# Nanobody recognition of an ArnR1-like winged helix domain

A loop tyrosine, with a glutamate close on either side, marks the site studied here on the ArnR1-like winged helix-turn-helix domain-containing protein from Nitrososphaerota. All structures and outcomes below are computed predictions, and binding has not been measured.

Target sequence: MLYRDRIYIIKDVILKLVEYGELNHTALVSFCGLNMTKHKALIEDLETKQLITRNQILVGKRAITIYKPSSKGIEFCKSILEPYENMFPRVVSGVR

Starting nanobody: QVQLQESGGGLVQPGGSLRLSCAASGFDFDYYSMSWVRQAPEKGLEWVSTISGRTGTTYYKDSVKGRFTVSRDNAKNTLYLQMNSLKPEDAAQYYCARGAFLDGGGFRPSSGLRGQGTQVTVSS

A model of the two together, with the target as the first chain:
């Protein structure tokens, strides 16, 4: 899914974190259909705006980075993004 | 104040059943996935089961699948674990937790909020 409007990418990122709780960077990119280089700035922007959070945890002996939903991000999905998509549903395919 | 409180633990014989409950407050419970995790003495924390808040999809550790049933009542902000056919290896302190951690290798306990836990003891 290379081309989605930015608003749907943001919603997908937040809702995948809500669905599972915590994802490392690789899982986030994979589950949301992201490109590691193309969408890096978007993920950092969401973190900066506190729509998602980034923490370090120990898995075994390694410190790894995880992403989590935030209360602000959840409220943004409920108040803005879900109503937006209800009014303007994303197109499943651009050829249709 | 985000809070989780587990209850329903106890002593059962092998093959017995217990139903655990977890009361949640201070957050939008129906939006979050919720998990059960457990810890046996001198062992690490182990993921048991997760239920999605938005989709209701359930996930289980292989060794409990078919024996345990996770469920939730969003109107009561309560998570449940029905445990049937209990085995000695199921004896542990059971915690409810918000979410799970996925790294592509499977489900693991989340790093976030857990309750105080409730003890499940299985002995003949």
């Amino acid at each position: 899914m290379l081309y989605r409007d930015r608003i749907y990418i943001i919603k997908d990122v937040i809702l995948k974190l809500v669905e599972y709780g915590e994802l490392n960077h690789t899982a986030l990119v994979s589950f949301c259909g992201l490109n590691m280089t193309k969408h890096k700035a978007l993920i950092e922007d969401l973190e900066t705006k506190q729509l998602i959070t980034r923490n370090q945890i120990l898995v075994g002996k390694r410190a790894i980075t995880i992403y989590k939903p935030s209360s602000k991000g959840i409220e943004f999905c409920k108040s803005i993004l879900e109503p937006y998509e209800n009014m303007f549903p994303r197109v499943v395919s651009g050829v249709r | 104040q985000v809070q989780l409180q587990e209850s329903g633990g106890g002593l059962v014989q092998p093959g017995g059943s217990l139903r655990l409950s977890c009361a949640a407050s201070g957050f939008d419970f129906d939006y979050y996935s919720m998990s059960w995790v457990r810890q046996a003495p001198e062992k690490g924390l182990e993921w048991v089961s997760t239920i999605s808040g938005r989709t209701g999809t359930t996930y289980y550790k292989d060794s409990v699948k078919g024996r345990f049933t996770v469920s939730r009542d969003n109107a009561k902000n309560t998570l449940y674990l029905q445990m049937n056919s209990l085995k000695p290896e199921d004896a542990a302190q059971y915690y409810c937790a918000r979410g799970a951690f996925l790294d592509g290798g499977g489900f693991r306990p989340s790093s976030g909020l857990r309750g105080q836990g409730t003890q499940v003891t299985v002995s003949s």

Numbering is sequential along each chain, without an antibody scheme, and residues belong to the nanobody unless assigned to the target. Each trial modifies the best design so far, called the reference, and is compared with it.

## 1. Positions 33 and 108

The first trial puts histidine in place of Ser33 (CDR1), which hydrogen-bonds to the backbone of target Glu19, and glutamate in place of Arg108 (CDR3), which grazes target Val59. Predicted binding is much weaker. No reliable pose emerges, though histidine may be too bulky beside the target backbone.

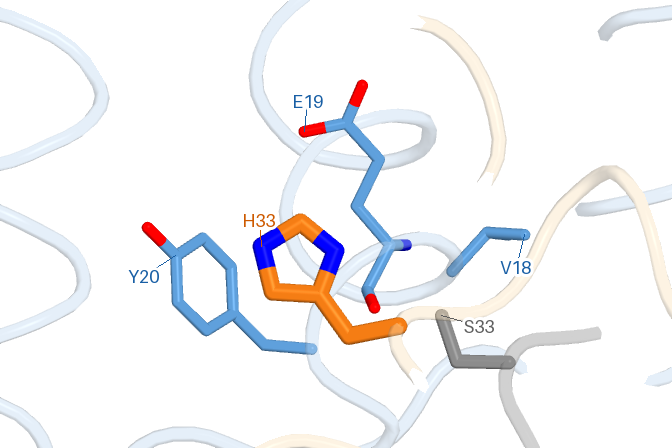
Histidine in place of Ser33 near target Val18, Glu19 and Tyr20, with the old side chain gray, the new orange and the target blue. The close-ups each come from a single predicted structure, whose polar contacts are dashed; the description keeps to bonds found in a majority of the models.

## 2. Positions 105 and 107

CDR3 receives aspartate in place of Gly105, which has no lasting contact, and leucine in place of Phe107, which rests against target Tyr20. The calculation strongly disfavors the pair. The binding geometry is uncertain; lost aromatic packing or loop flexibility could be responsible.

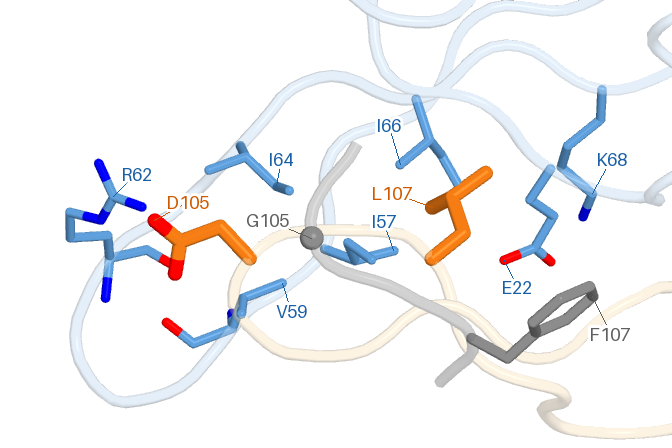
Asp105 and Leu107, overlaid on the reference pose, with target Glu22, Ile57 and Ile66.

## 3. Positions 28 and 100

Glutamate in place of Asp28 lengthens a CDR1 side chain salt-bridged to target Lys78. Serine in place of Ala100 alters a CDR3 residue whose backbone pairs with target Tyr20 and Glu22. Predicted affinity falls. These interactions survive, and serine adds a hydrogen bond, but Glu28 lies near target Glu75, suggesting charge repulsion.

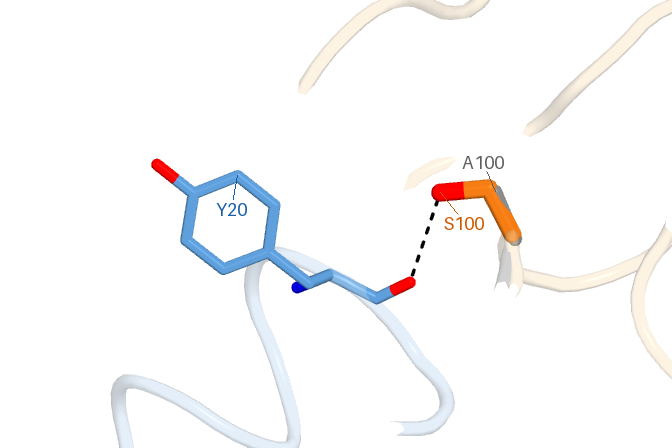
Serine in place of Ala100 beside target Tyr20.

## 4. Positions 100 and 103

Serine in place of backbone-paired Ala100 now accompanies asparagine in place of Asp103, which brushes target Asn24 and Ala27. Together they are predicted to destabilize the complex greatly. No dependable contacts are available to explain why.

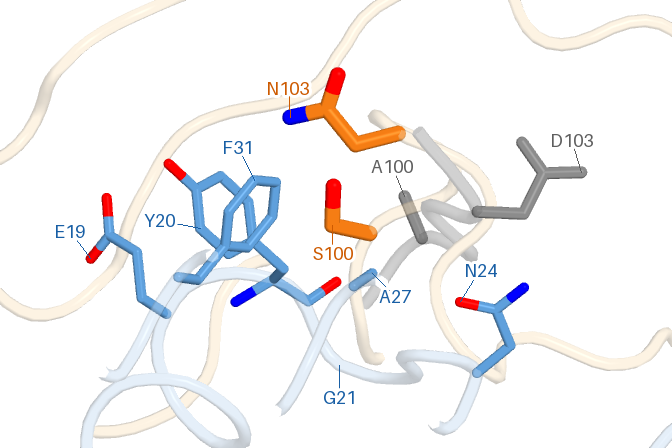
Ser100 and Asn103, overlaid on the reference pose, with target Tyr20, Asn24 and Ala27.

## 5. Positions 33 and 100

Two residues bonded to the target backbone become aromatic, with phenylalanine in place of Ser33 and tyrosine in place of Ala100. Predicted affinity falls sharply. The nanobody cannot be placed confidently, perhaps because the rings prevent a close approach.

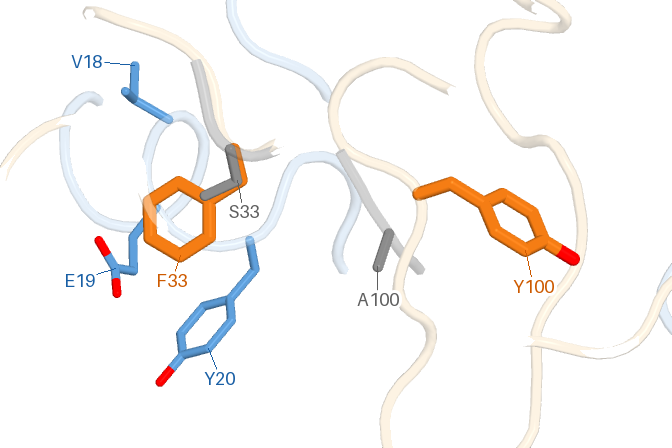
Phe33 and Tyr100, overlaid on the reference pose, with target Val18, Glu19 and Tyr20.

## 6. Positions 32 and 55

This variant has serine in place of Tyr32 (CDR1), which lies against target Ile74, and tyrosine in place of Thr55 (CDR2), which skims target Glu19. Predicted binding is weaker. Neither new residue holds a contact, and some neighboring interactions with target Glu19 and Glu22 disappear, so Tyr32 may help seat the nanobody.

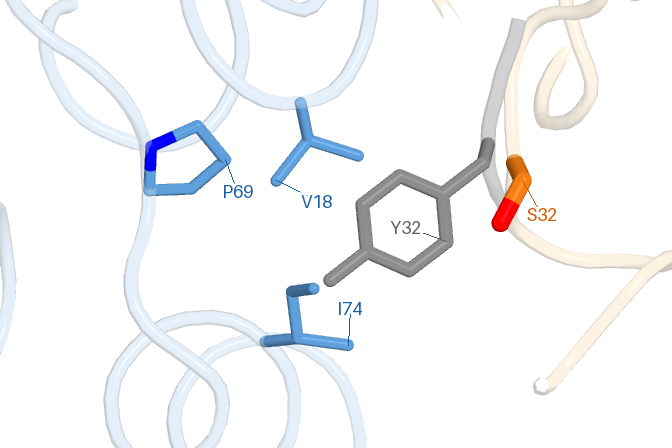
Serine in place of Tyr32 near target Val18, Pro69 and Ile74.

## 7. Positions 101 and 103

Lysine in place of Phe101 changes a CDR3 residue nestled among target Glu22, Leu23, Asn24, Ile57 and Ile66, while threonine in place of Asp103 changes a peripheral one. The pair is predicted to diminish binding severely. Lys101 forms a salt bridge with target Glu22 but loses its other partners, and Thr103 only grazes target Asn24. An ion pair apparently cannot replace the ring's broad packing.

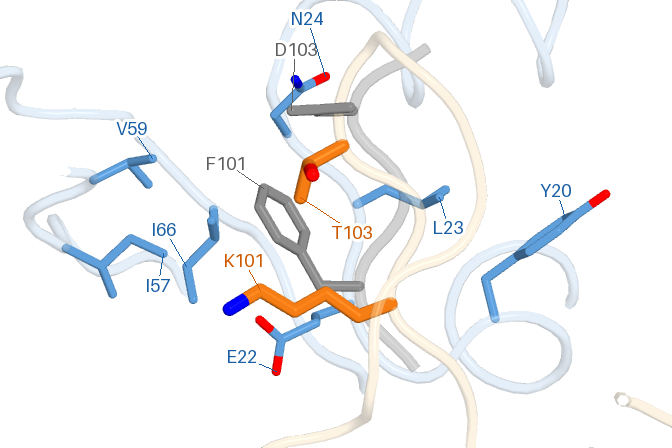
Lys101 and Thr103 with target Glu22, Asn24, Ile57 and Ile66.

## 8. Positions 54 and 102

In CDR2, Arg54 touches target Leu15 and pairs with target Glu82; in CDR3, Leu102 contacts target Tyr20 and Phe31. With serine in place of Arg54 and histidine in place of Leu102, predicted affinity falls steeply. The pose is unresolved, but serine cannot keep the salt bridge, and histidine may be too polar for the aromatic patch.

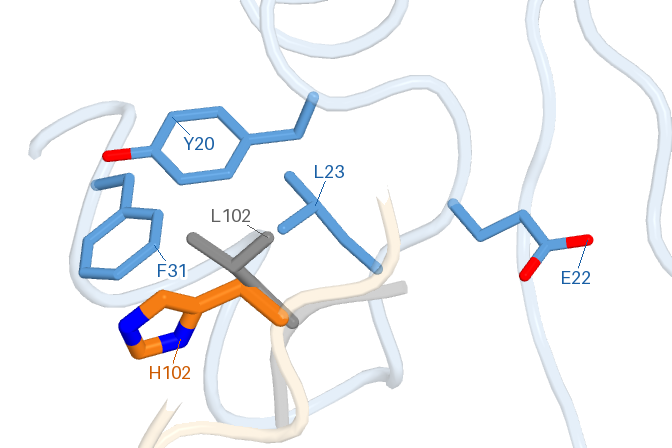
Histidine in place of Leu102 near target Tyr20, Leu23 and Phe31.

## 9. Positions 54 and 100

Lysine in place of Arg54, the partner of target Glu82, comes with methionine in place of Ala100, beside the target loop. The variant is heavily disfavored by the calculation and has no trustworthy pose. Since lysine retains the charge, crowding by methionine is a plausible, though unisolated, cause.

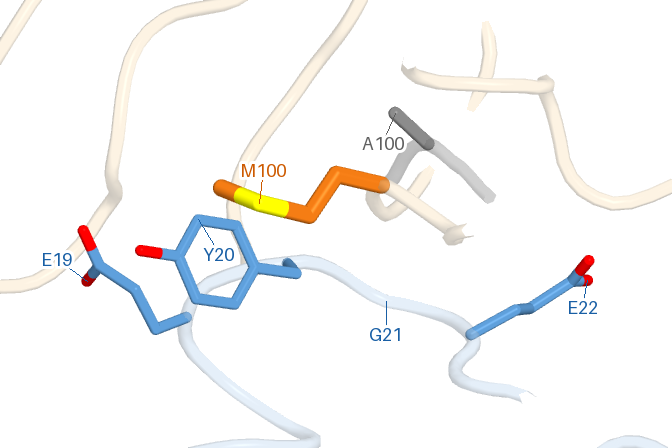
Methionine in place of Ala100, overlaid on the reference pose, with target Glu19 through Glu22.

## 10. Positions 52 and 100

Arginine in place of Ser52, a CDR2 residue hydrogen-bonded to target Glu19, joins serine in place of backbone-paired Ala100. Predicted binding is far weaker. Arg52 makes a salt bridge with that glutamate, but the nanobody shifts and Phe101 leaves target Glu22, Leu23 and Asn24. The longer side chain may push the interface out of register.

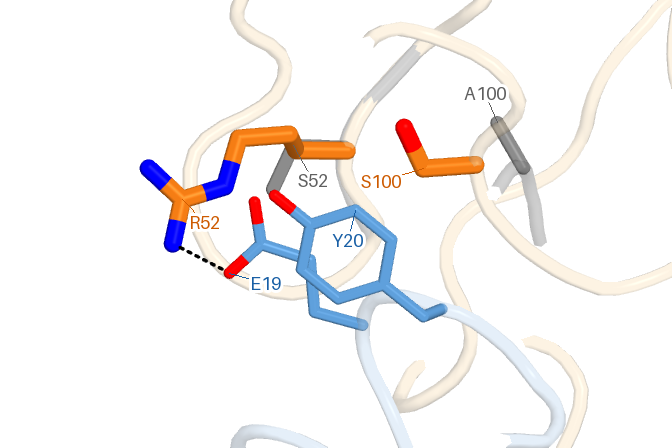
Arg52 and Ser100 with target Glu19 and Tyr20, the reference overlaid on the variant's pose.

## 11. Positions 101 and 102

Tyrosine in place of Phe101 and tyrosine in place of Leu102 alter residues that reach target Ile66 and Phe31, respectively. Predicted affinity rises, and this variant becomes the reference.

Tyr101 keeps the old ring's partners. Tyr102 retains target Tyr20 and Phe31 and adds target Leu23. The backbone bond to target Asn24 passes from position 102 to Asp103, while Gly112 loses its bond to target Glu22. Fuller hydrophobic packing may explain the gain, although neither substitution is tested alone.

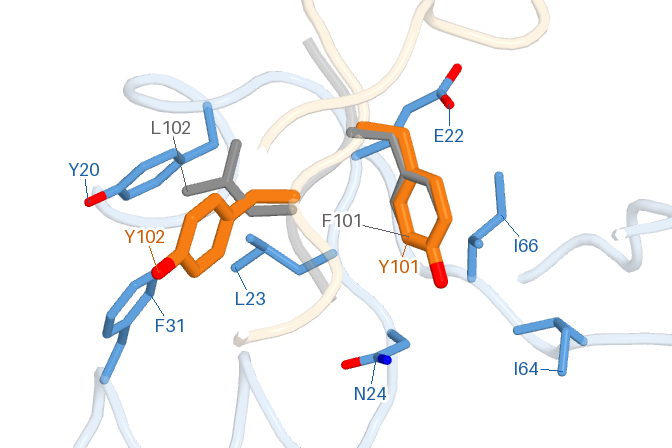
Tyr101 and Tyr102 with target Tyr20, Leu23, Phe31 and Ile66.

## 12. Positions 33 and 103

Ser33 now hydrogen-bonds to the backbone of target Tyr20, and the Asp103 backbone to target Asn24. Isoleucine in place of Ser33 with glutamine in place of Asp103 is predicted to destabilize the complex. Ile33 leans on target Tyr20, but both bonds vanish, as does that of Ala100 to the same tyrosine. The added packing seems insufficient compensation.

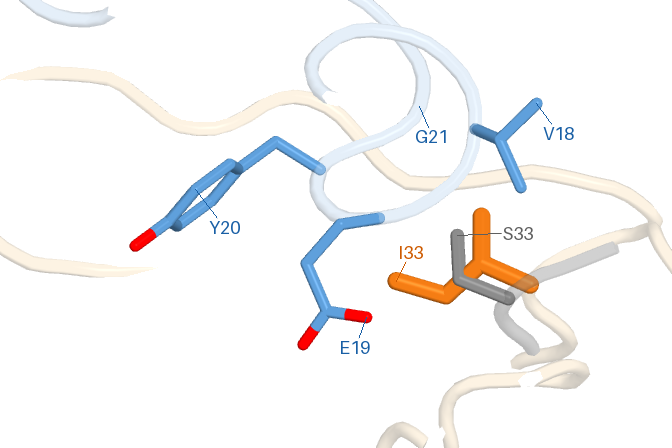
Isoleucine in place of Ser33 beside target Val18 through Gly21.

## 13. Positions 31 and 55

Here glutamate stands in place of Tyr31 (CDR1), which covers target Ile74 and Lys78, and histidine in place of Thr55, now hydrogen-bonded to target Glu19. The calculation disfavors this variant by a wide margin. It yields no settled pose, possibly because glutamate cannot supply the ring's nonpolar surface.

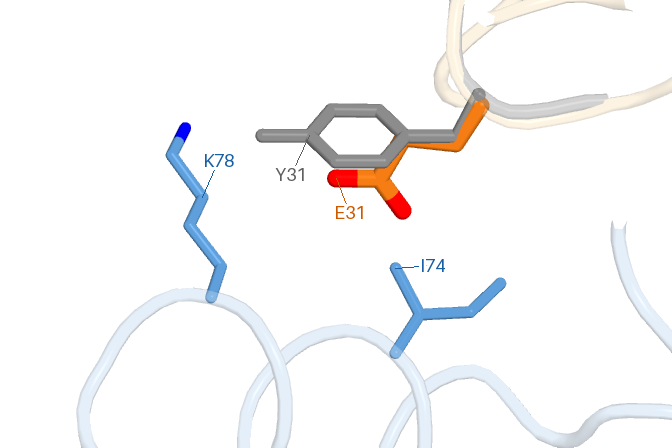
Glutamate in place of Tyr31, overlaid on the reference pose, with target Ile74 and Lys78.

## 14. Positions 52 and 110

Glutamate in place of Ser52 and arginine in place of Ser110 introduce charges where the serines meet target Glu19 and Glu22, respectively. Predicted binding is much weaker. In a shifted pose, Glu52 pairs with target Lys16 but sits near target Glu19, and Arg110 bonds to the backbone of target Tyr20. Tyr31 and Tyr32 leave target Ile74. Repulsion or added bulk may drive the rearrangement.

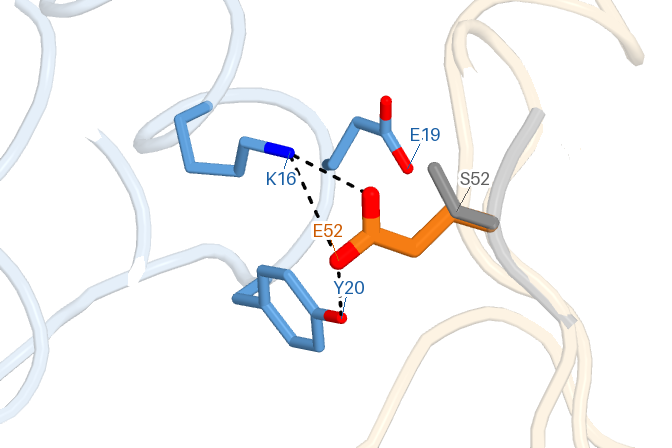
Glutamate in place of Ser52 with target Lys16, Glu19 and Tyr20, the reference overlaid on the variant's pose.

## 15. Positions 59 and 111

Arginine in place of Tyr59 (CDR2) and histidine in place of Ser111 (CDR3) change hydrogen-bond partners of target Glu19 and Glu22, respectively. The pair is predicted to boost binding and is carried into the reference.

Arg59 forms a salt bridge with target Glu19 and lies against target Tyr20. His111 keeps serine's bonds and adds packing against target Glu22 and Ile57, the latter relinquished by Tyr101. Charge complementarity and closer packing may both contribute.

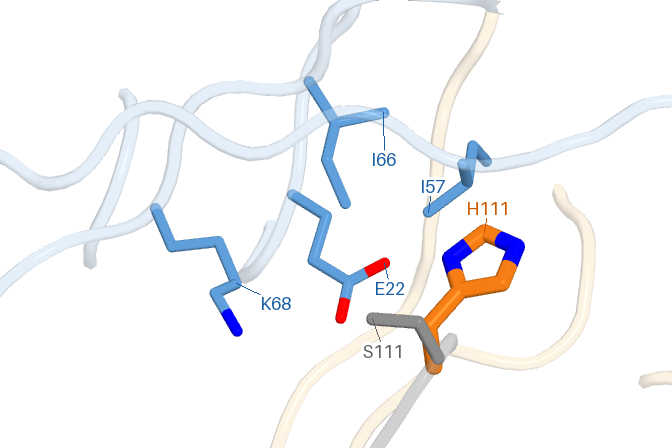
Histidine in place of Ser111 near target Glu22, Ile57, Ile66 and Lys68.

## 16. Positions 99 and 111

CDR3 takes valine in place of Gly99, lightly touching target Tyr20 and Gly21, and phenylalanine in place of His111, bonded to target Glu22. Predicted affinity falls greatly. The pose is indeterminate, but valine may crowd the target loop, and the phenyl ring cannot keep histidine's hydrogen bond.

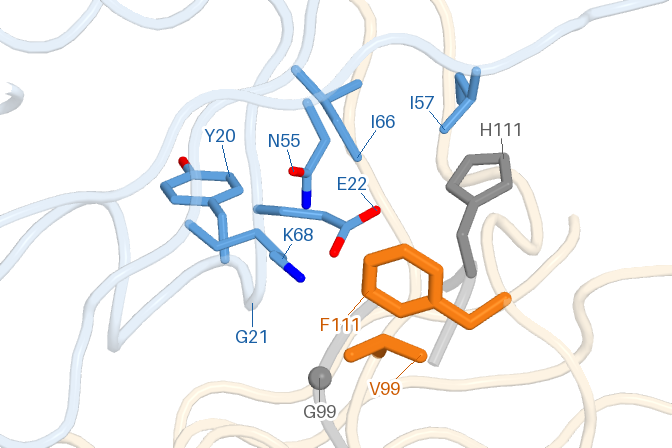
Val99 and Phe111 with target Tyr20, Gly21, Glu22 and Ile57.

## 17. Positions 101 and 102

Methionine in place of Tyr101 and isoleucine in place of Tyr102 exchange the rings around target Leu23 for aliphatic chains. This is predicted to destabilize the complex substantially. The nanobody moves, leaving Ile102 against target Tyr20 and Met101 scarcely reaching it. Hydrophobicity alone appears inadequate without the appropriate shape.

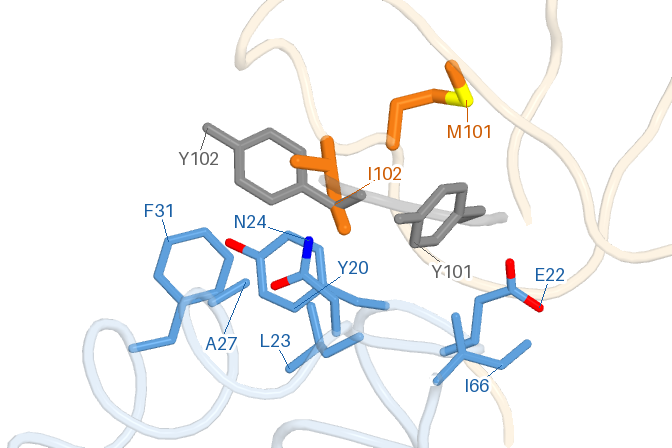
Met101 and Ile102 with target Tyr20, Leu23, Phe31 and Ile66.

## The resulting design

The best design, from trial 15, carries Arg59, Tyr101, Tyr102 and His111. Its interface is confidently modelled, and its predicted binding is much stronger than that of the starting nanobody.

Final sequence: QVQLQESGGGLVQPGGSLRLSCAASGFDFDYYSMSWVRQAPEKGLEWVSTISGRTGTTRYKDSVKGRFTVSRDNAKNTLYLQMNSLKPEDAAQYYCARGAYYDGGGFRPSHGLRGQGTQVTVSS

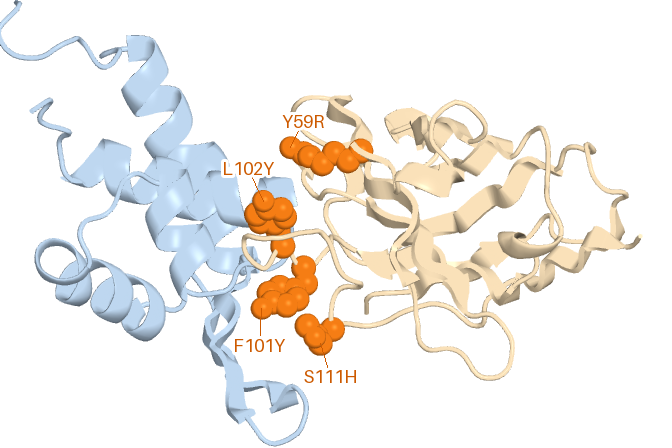
The final complex, with the target pale blue, the nanobody pale orange and substituted side chains as orange spheres.

Because substitutions come in pairs, preferences at single positions remain inferences. The predictions favor a CDR3 that pairs its backbone with the target loop at Tyr20 and Glu22 and presents tyrosines at 101 and 102. They favor hydrogen-bond donors at the target's glutamates: Ser52 and Arg59 for Glu19, and His111 for Glu22. Around this center, the favored design retains aromatic Tyr31, Tyr32 and Phe107, with salt bridges from Asp28 and Arg54 to target Lys78 and Glu82.

The predictions disfavor enlarging the small residues at 33, 52, 99 and 100 or removing the interface's aromatic rings. A new salt bridge is also best avoided when it comes at the cost of existing packing and backbone pairing.